The binder covered a patch of the Gll0865 protein from Gloeobacterales where strands bearing hydrophobic side chains lay beside loops with acidic ones. It was a 93-residue minibinder that met this surface mainly with its first and fourth helices.

Target sequence: MRKVMVTLGALAALTVGAHPAFAETPTLSAILLGGNEVSSTGQANAGDQDGIGFIHVRIDPAKGQACYSLRVDNLGKPTVFHIHNAKAGVNGSVVVDLVPPDSADPGSINKCVPADPAVAEQILNQPLEFYVNFHTEEFPDGALRGQLFYRRF

Starting binder: DAREMQESLLRIILKYLKKRALEDAKGTGLERIGAELAALAEKFRRGDPTREEIDALVARYRRFLAKLPNTPKMKMRKAIIEAGLDMFDFFEF

Predicted complex (target, then binder):
Amino acid sequence: MRKVMVTLGALAALTVGAHPAFAETPTLSAILLGGNEVSSTGQANAGDQDGIGFIHVRIDPAKGQACYSLRVDNLGKPTVFHIHNAKAGVNGSVVVDLVPPDSADPGSINKCVPADPAVAEQILNQPLEFYVNFHTEEFPDGALRGQLFYRRF
Amino acid sequence: DAREMQESLLRIILKYLKKRALEDAKGTGLERIGAELAALAEKFRRGDPTREEIDALVARYRRFLAKLPNTPKMKMRKAIIEAGLDMFDFFEF
């Protein structure tokens, strides 16, 4: 036992105070840009050239949950918002349904949504295989796109 | 690779910061400060800024944000700009 254990009956309190569970939950990020969009016919640079978005995502496979903080600017009316499974430049399937903000010039939303635990684990293991996609009325095939990455490069 | 992604993201954030410095200063009496920040953001977007240079830009930008009006729309824009500024903490220079 460590010398901290000598403080005895506070062992559980010390382990709680020393338990970094929330500090160990990684934050994933993406920067959402129109230049990252790929059209339904495969054309690159297909999105909103003036729009920008920033997202942070915390993923919890045990709860089957993804919680996110989205900030967007210079966009038209939001419609659809998802996480997809594919590398940059390739379109992939929807794997998490997100809720868009009411507006995007500017707009923001903080929310938790269900995420399949197996998908949540895959995202945490290989975030660059997944992208966030944001649609507007003006860009129904996708306005902004960005790959997920850990806060540190 | 991750370094190329970081450099691309850095330049895009700096482009956004330039736009916001110019546009959000209009009509506030802060136009000179906004123009100075926009020029600095553009200089860094075209070059290879150091950690120290980015930290100085961030500090100046935050002082600028504190002086801007705090309307509901501007509060939301300040939060978006702060999200962009926070990204620099995770980049390697």

Every structure and outcome here reflects a computed picture of the interface, not an experiment. Each design was made from, and compared with, the template, meaning the best binder up to that point. Swapped positions always belong to the binder.

The first design combined K to T at position 19 with R to M at position 77. K19 had grazed target N74, while R77 had formed salt bridges with target D73 and D105 and rested on P106. Predicted engagement with the target faded, and the swaps were dropped. The binder could not be placed reliably. Losing the positive charge between the aspartates was a plausible cause, though the swaps were not separated.

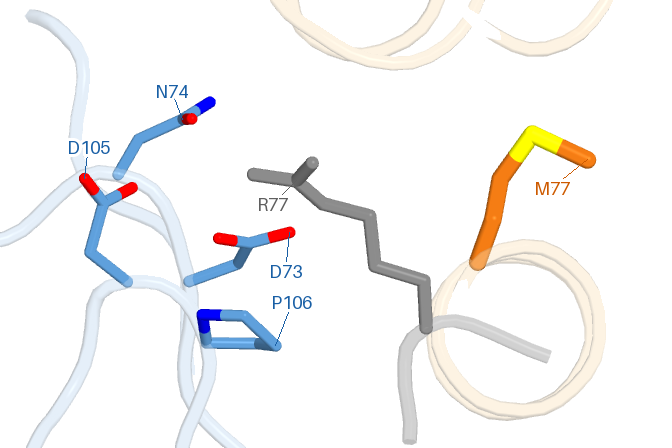
R to M at position 77 near target D73, N74, D105 and P106, with the old side chain gray, the new one orange and target residues blue. These views use one predicted model apiece and draw its polar contacts as dashes; the text follows the consensus of the predictions, so the two can differ.

Next came F to V at position 91, in the binder's tail, where the ring had leaned on target F153. The swap was expected to strengthen the complex greatly, and this design became the template. V91 made no lasting contact with the target, so the contacts did not explain the gain.

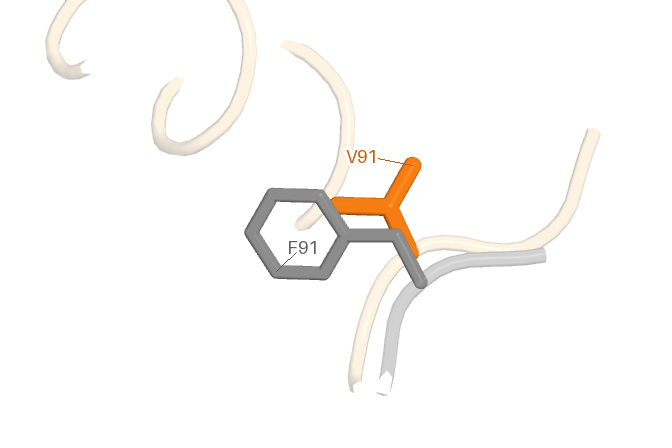
F to V at position 91, with the old binder overlaid on the new pose and no target residue close enough to draw.

R to F at position 77 replaced the arginine that bridged to target D73 and D105, hydrogen-bonded to the D105 backbone and lay against P106. Much of the predicted affinity was lost. F77 only brushed D73, the binder moved, and its K15 lost a salt bridge to target D50. An uncharged ring probably could not satisfy this acidic site.

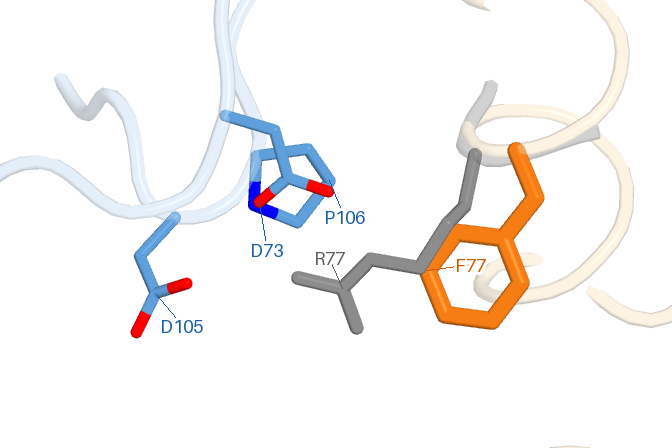
R to F at position 77, with target D73, D105 and P106.

Y to A at position 16 removed a ring that sat against target I52 and D73 and hydrogen-bonded to D73. Built into the template, it loosened modelled binding sharply. No dependable placement emerged, suggesting that the tyrosine's bulk, its hydroxyl or both helped anchor the first helix.

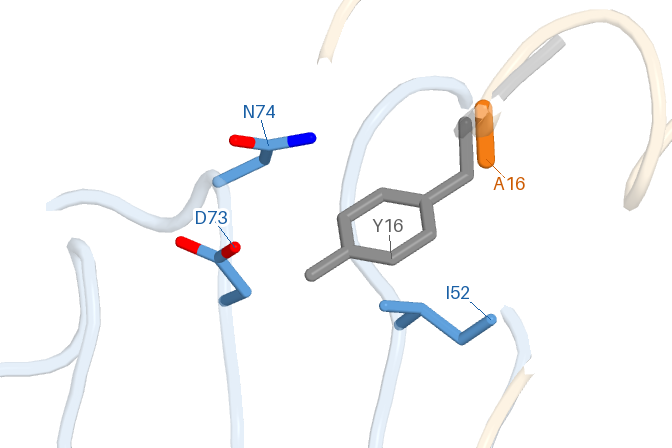
Y to A at position 16, overlaid on the earlier pose, with target I52, D73 and N74.

K to R at position 15 was paired with K to R at position 73. Binder K15 had bonded to the target's Q49 backbone and D50 side chain, and binder K73 had touched target P106. The complex was predicted to be far looser than the template's. R73 kept P106 and added a hydrogen bond to the D105 backbone, but R15 held no stable contact, and binder K19 left target N74. The losses along the first helix may have outweighed the new bond.

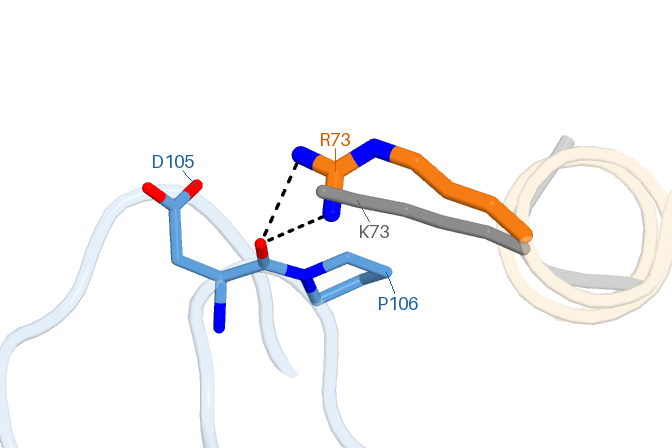
K to R at position 73, with target D105 and P106.

K to T at position 19 and R to M at position 77 were then tried with V91 present. K19 had lain against target N74, and R77 had held D73, D105 and P106. Computed engagement fell steeply. Again the binder found no convincing position, consistent with methionine being unable to replace the arginine's salt bridges.

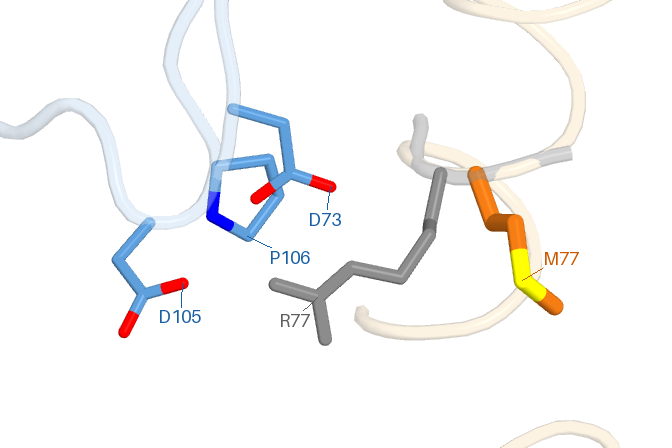
R to M at position 77, with target D73, D105 and P106.

Another design joined M to S at position 76 with R to W at position 77. M76 had covered target P106, G107 and S108, next to the salt bridges of R77. The pair was expected to weaken the complex. Neither new residue kept a consistent contact, and the binder shifted. Serine was probably too short and tryptophan lacked the charge, but their shares of the loss were unknown.

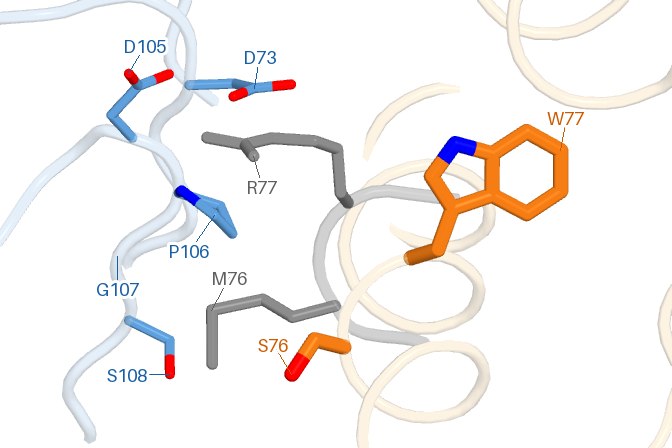
M to S at position 76 and R to W at position 77, with target D73, D105, P106, G107 and S108.

I to Y at position 13 changed a residue that lightly touched target I52 and F54. Predicted affinity declined, and the template stayed. Y13 settled against I52 while the binder moved, hinting that the larger ring did not fit the existing arrangement.

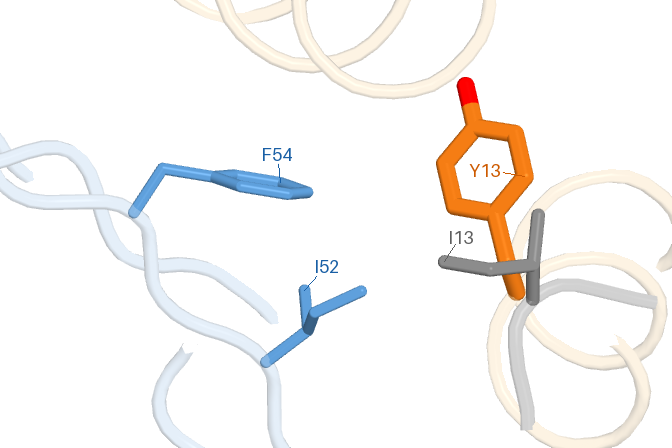
I to Y at position 13, with target I52 and F54.

L to N at position 9 came with M to F at position 87. L9 had contacted target I31, and M87 both I31 and F54. Together they tightened modelled binding, and both entered the template. In an altered pose, N9 met target L33 and G35 and hydrogen-bonded to the G35 backbone and N36, while F87 lay on I31 and L33. Either the new polar bonds or the ring's packing could have helped.

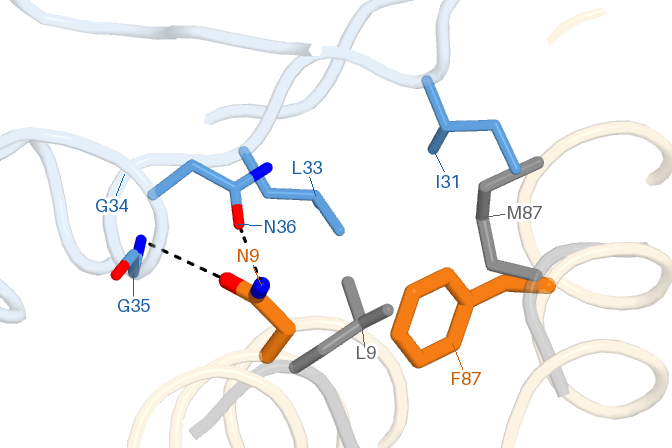
L to N at position 9 and M to F at position 87, with the old binder overlaid on the new pose beside target I31, L33, G34, G35 and N36.

R to K at position 77 was combined with F to A at position 90. R77 had still gripped target D73, D105 and P106, and F90 had rested on F149. The predicted complex was much looser. Neither replacement stayed in touch with the target, and the binder was displaced. Lysine kept the charge but lacked arginine's reach and broad hydrogen-bonding head, which may have mattered, as may the lost ring.

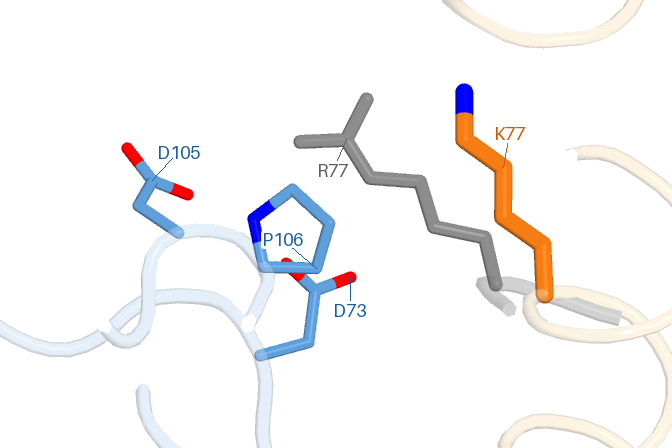
R to K at position 77, with target D73, D105 and P106.

I to G at position 12 removed a side chain that had pressed against target G34 and Q49. Predicted engagement intensified, and G12 was carried forward. The glycine only skimmed target L33 and I52, but the binder resettled. Its M5 reached target L128 and F149, and its N9 moved to I31, giving up L33 and the G35 backbone bond. Removing bulk may have let the first helix seat better.

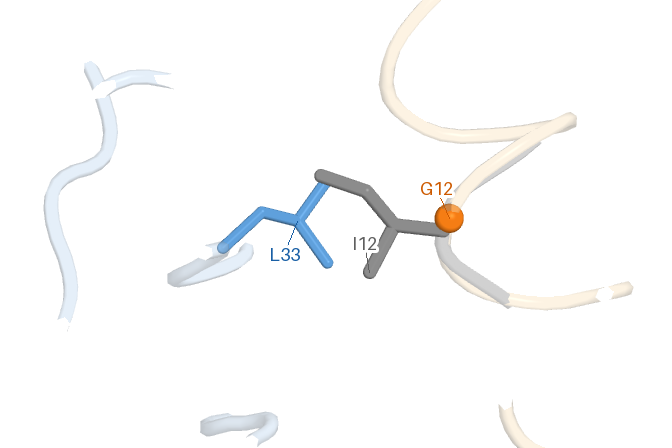
I to G at position 12, with the old binder overlaid on the new pose beside target L33.

K to R at position 19 altered the lysine lying against target N74. This was expected to leave the complex essentially unchanged, and it was not kept. R19 made the same contact, as suited a similarly long, basic side chain.

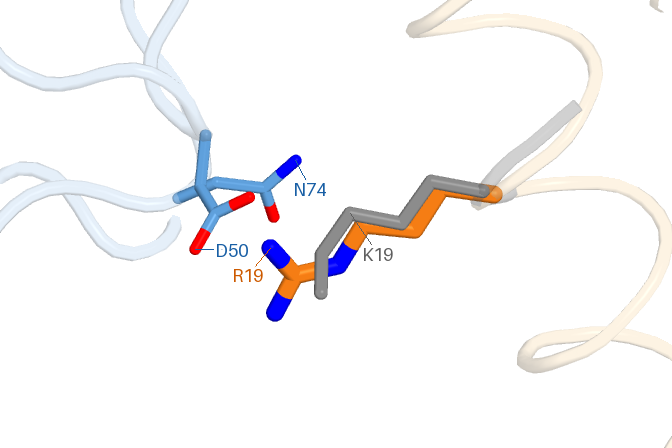
K to R at position 19, with target D50 and N74.

F to M at position 90 replaced a ring that by then leaned on target R151. Predicted affinity was neither clearly gained nor lost, so F90 stayed. With some movement of the binder, M90 touched target F149 and R151, suggesting that a flexible hydrophobic chain could serve too.

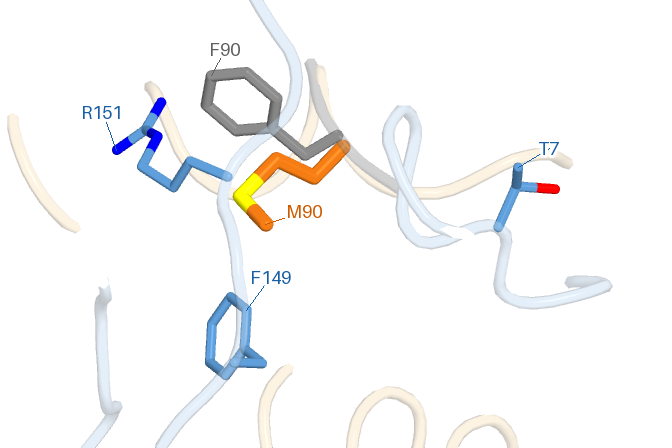
F to M at position 90, with target T7, F149 and R151.

F to M at position 87 restored the starting residue where the ring had contacted target I31. Modelled binding was roughly preserved, and the template stood. M87 reached target I31, F54 and H56, while binder R77 lost its packing against D73. In this background, the position apparently did not need an aromatic ring.

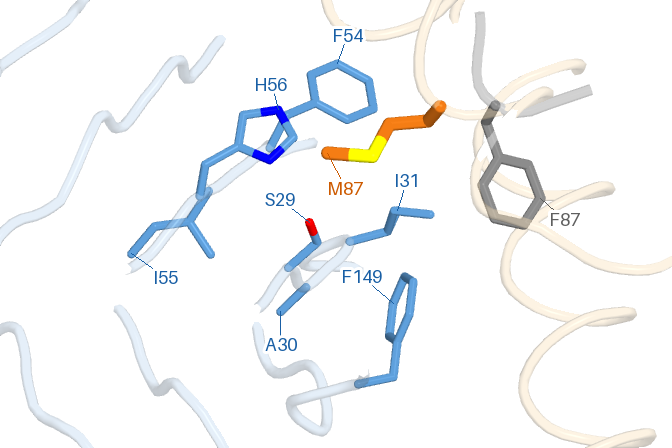
F to M at position 87, with target S29, A30, I31, F54, I55, H56 and F149.

K to E at position 19 reversed the charge beside target N74. The predicted complex was little different from the template's, and K19 was retained. E19 sat near the like charge of target D50, and several contacts elsewhere were traded. Any repulsion seemed minor or offset.

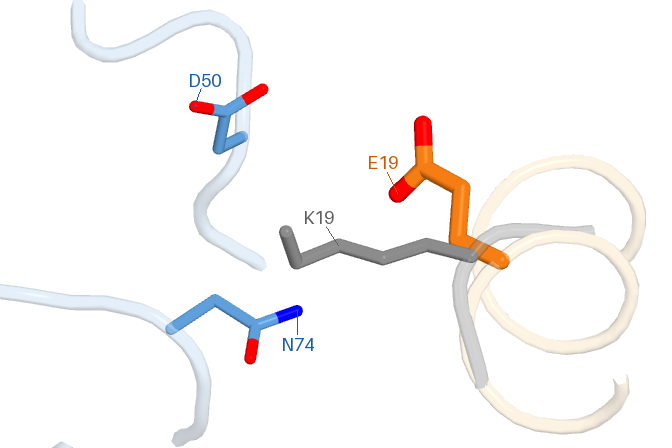
K to E at position 19, with target D50 and N74.

A to I at position 79 enlarged a residue that just reached target R71. Computed engagement remained about steady, so the swap was left out. I79 fitted against R71, but this extra contact appeared to add little.

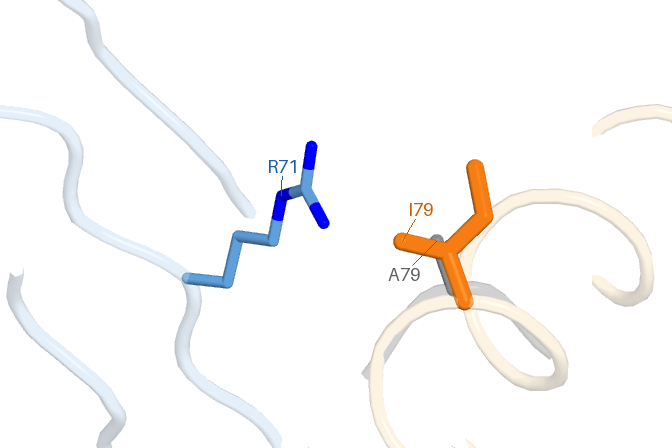
A to I at position 79, with target R71.

F to L at position 90 again replaced the ring on target R151. It was expected to leave the complex about as strong, and it was not adopted. L90 contacted target R151 and F153, another sign that a sizeable nonpolar side chain sufficed.

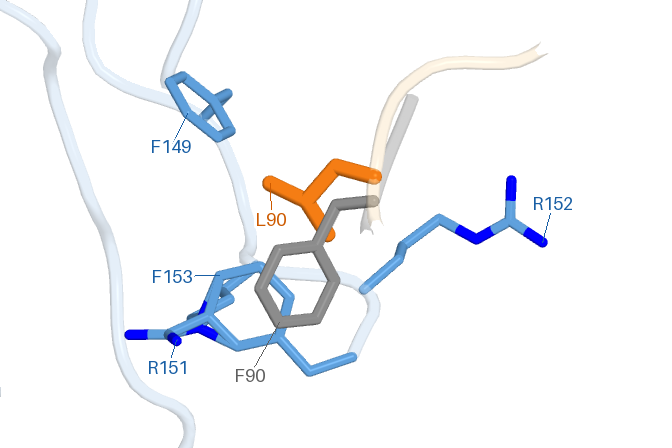
F to L at position 90, with target F149, R151, R152 and F153.

A to R at position 79 put a positive charge where alanine had grazed target R71. Predicted affinity hardly moved, and the template was kept. R79 formed no persistent contact, perhaps because it could turn toward solvent.

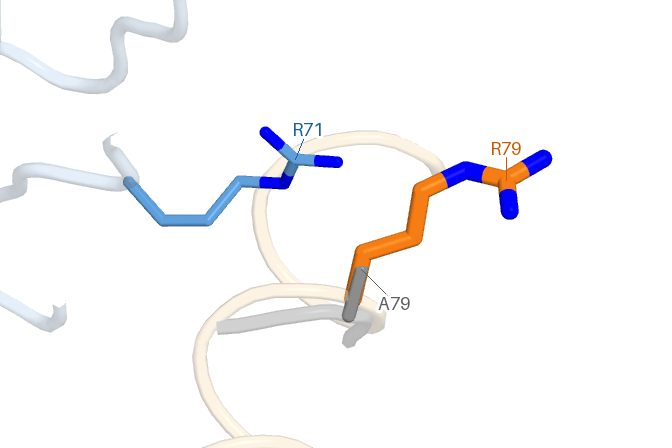
A to R at position 79, with target R71.

The best design overall carried N9, G12, F87 and V91. It was predicted to bind far better than the starting binder, with a confidently modelled interface.

Final binder: DAREMQESNLRGILKYLKKRALEDAKGTGLERIGAELAALAEKFRRGDPTREEIDALVARYRRFLAKLPNTPKMKMRKAIIEAGLDFFDFVEF

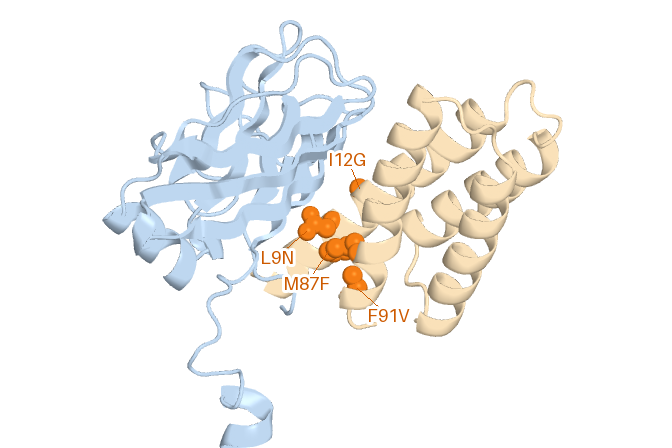
The final complex, with the target pale blue, the binder pale orange and side chains that differ from the start as orange spheres.

The predictions favored a binder anchored around target D73. Binder R77 formed salt bridges with D73 and D105, and every design replacing it fared worse, although only phenylalanine was tried alone. Binder Y16 supplied a ring against target I52 and a hydrogen bond to D73, and alanine could not stand in. Binder R20, never varied, also paired with D73.

Around that anchor, the models favored hydrophobic cover for target I31 and F54 from binder I13, I80, A83 and F87, and for target P106 from binder M76. Phenylalanine or methionine served at position 87, and those or leucine at 90. Glycine was preferred to isoleucine at 12, and valine to phenylalanine at 91, while N9 was supported only alongside F87. Positions 19 and 79 tolerated the single swaps tried. The changes to avoid were replacing R77, shrinking Y16, putting tyrosine at 13, and exchanging K15 and K73 together for arginine.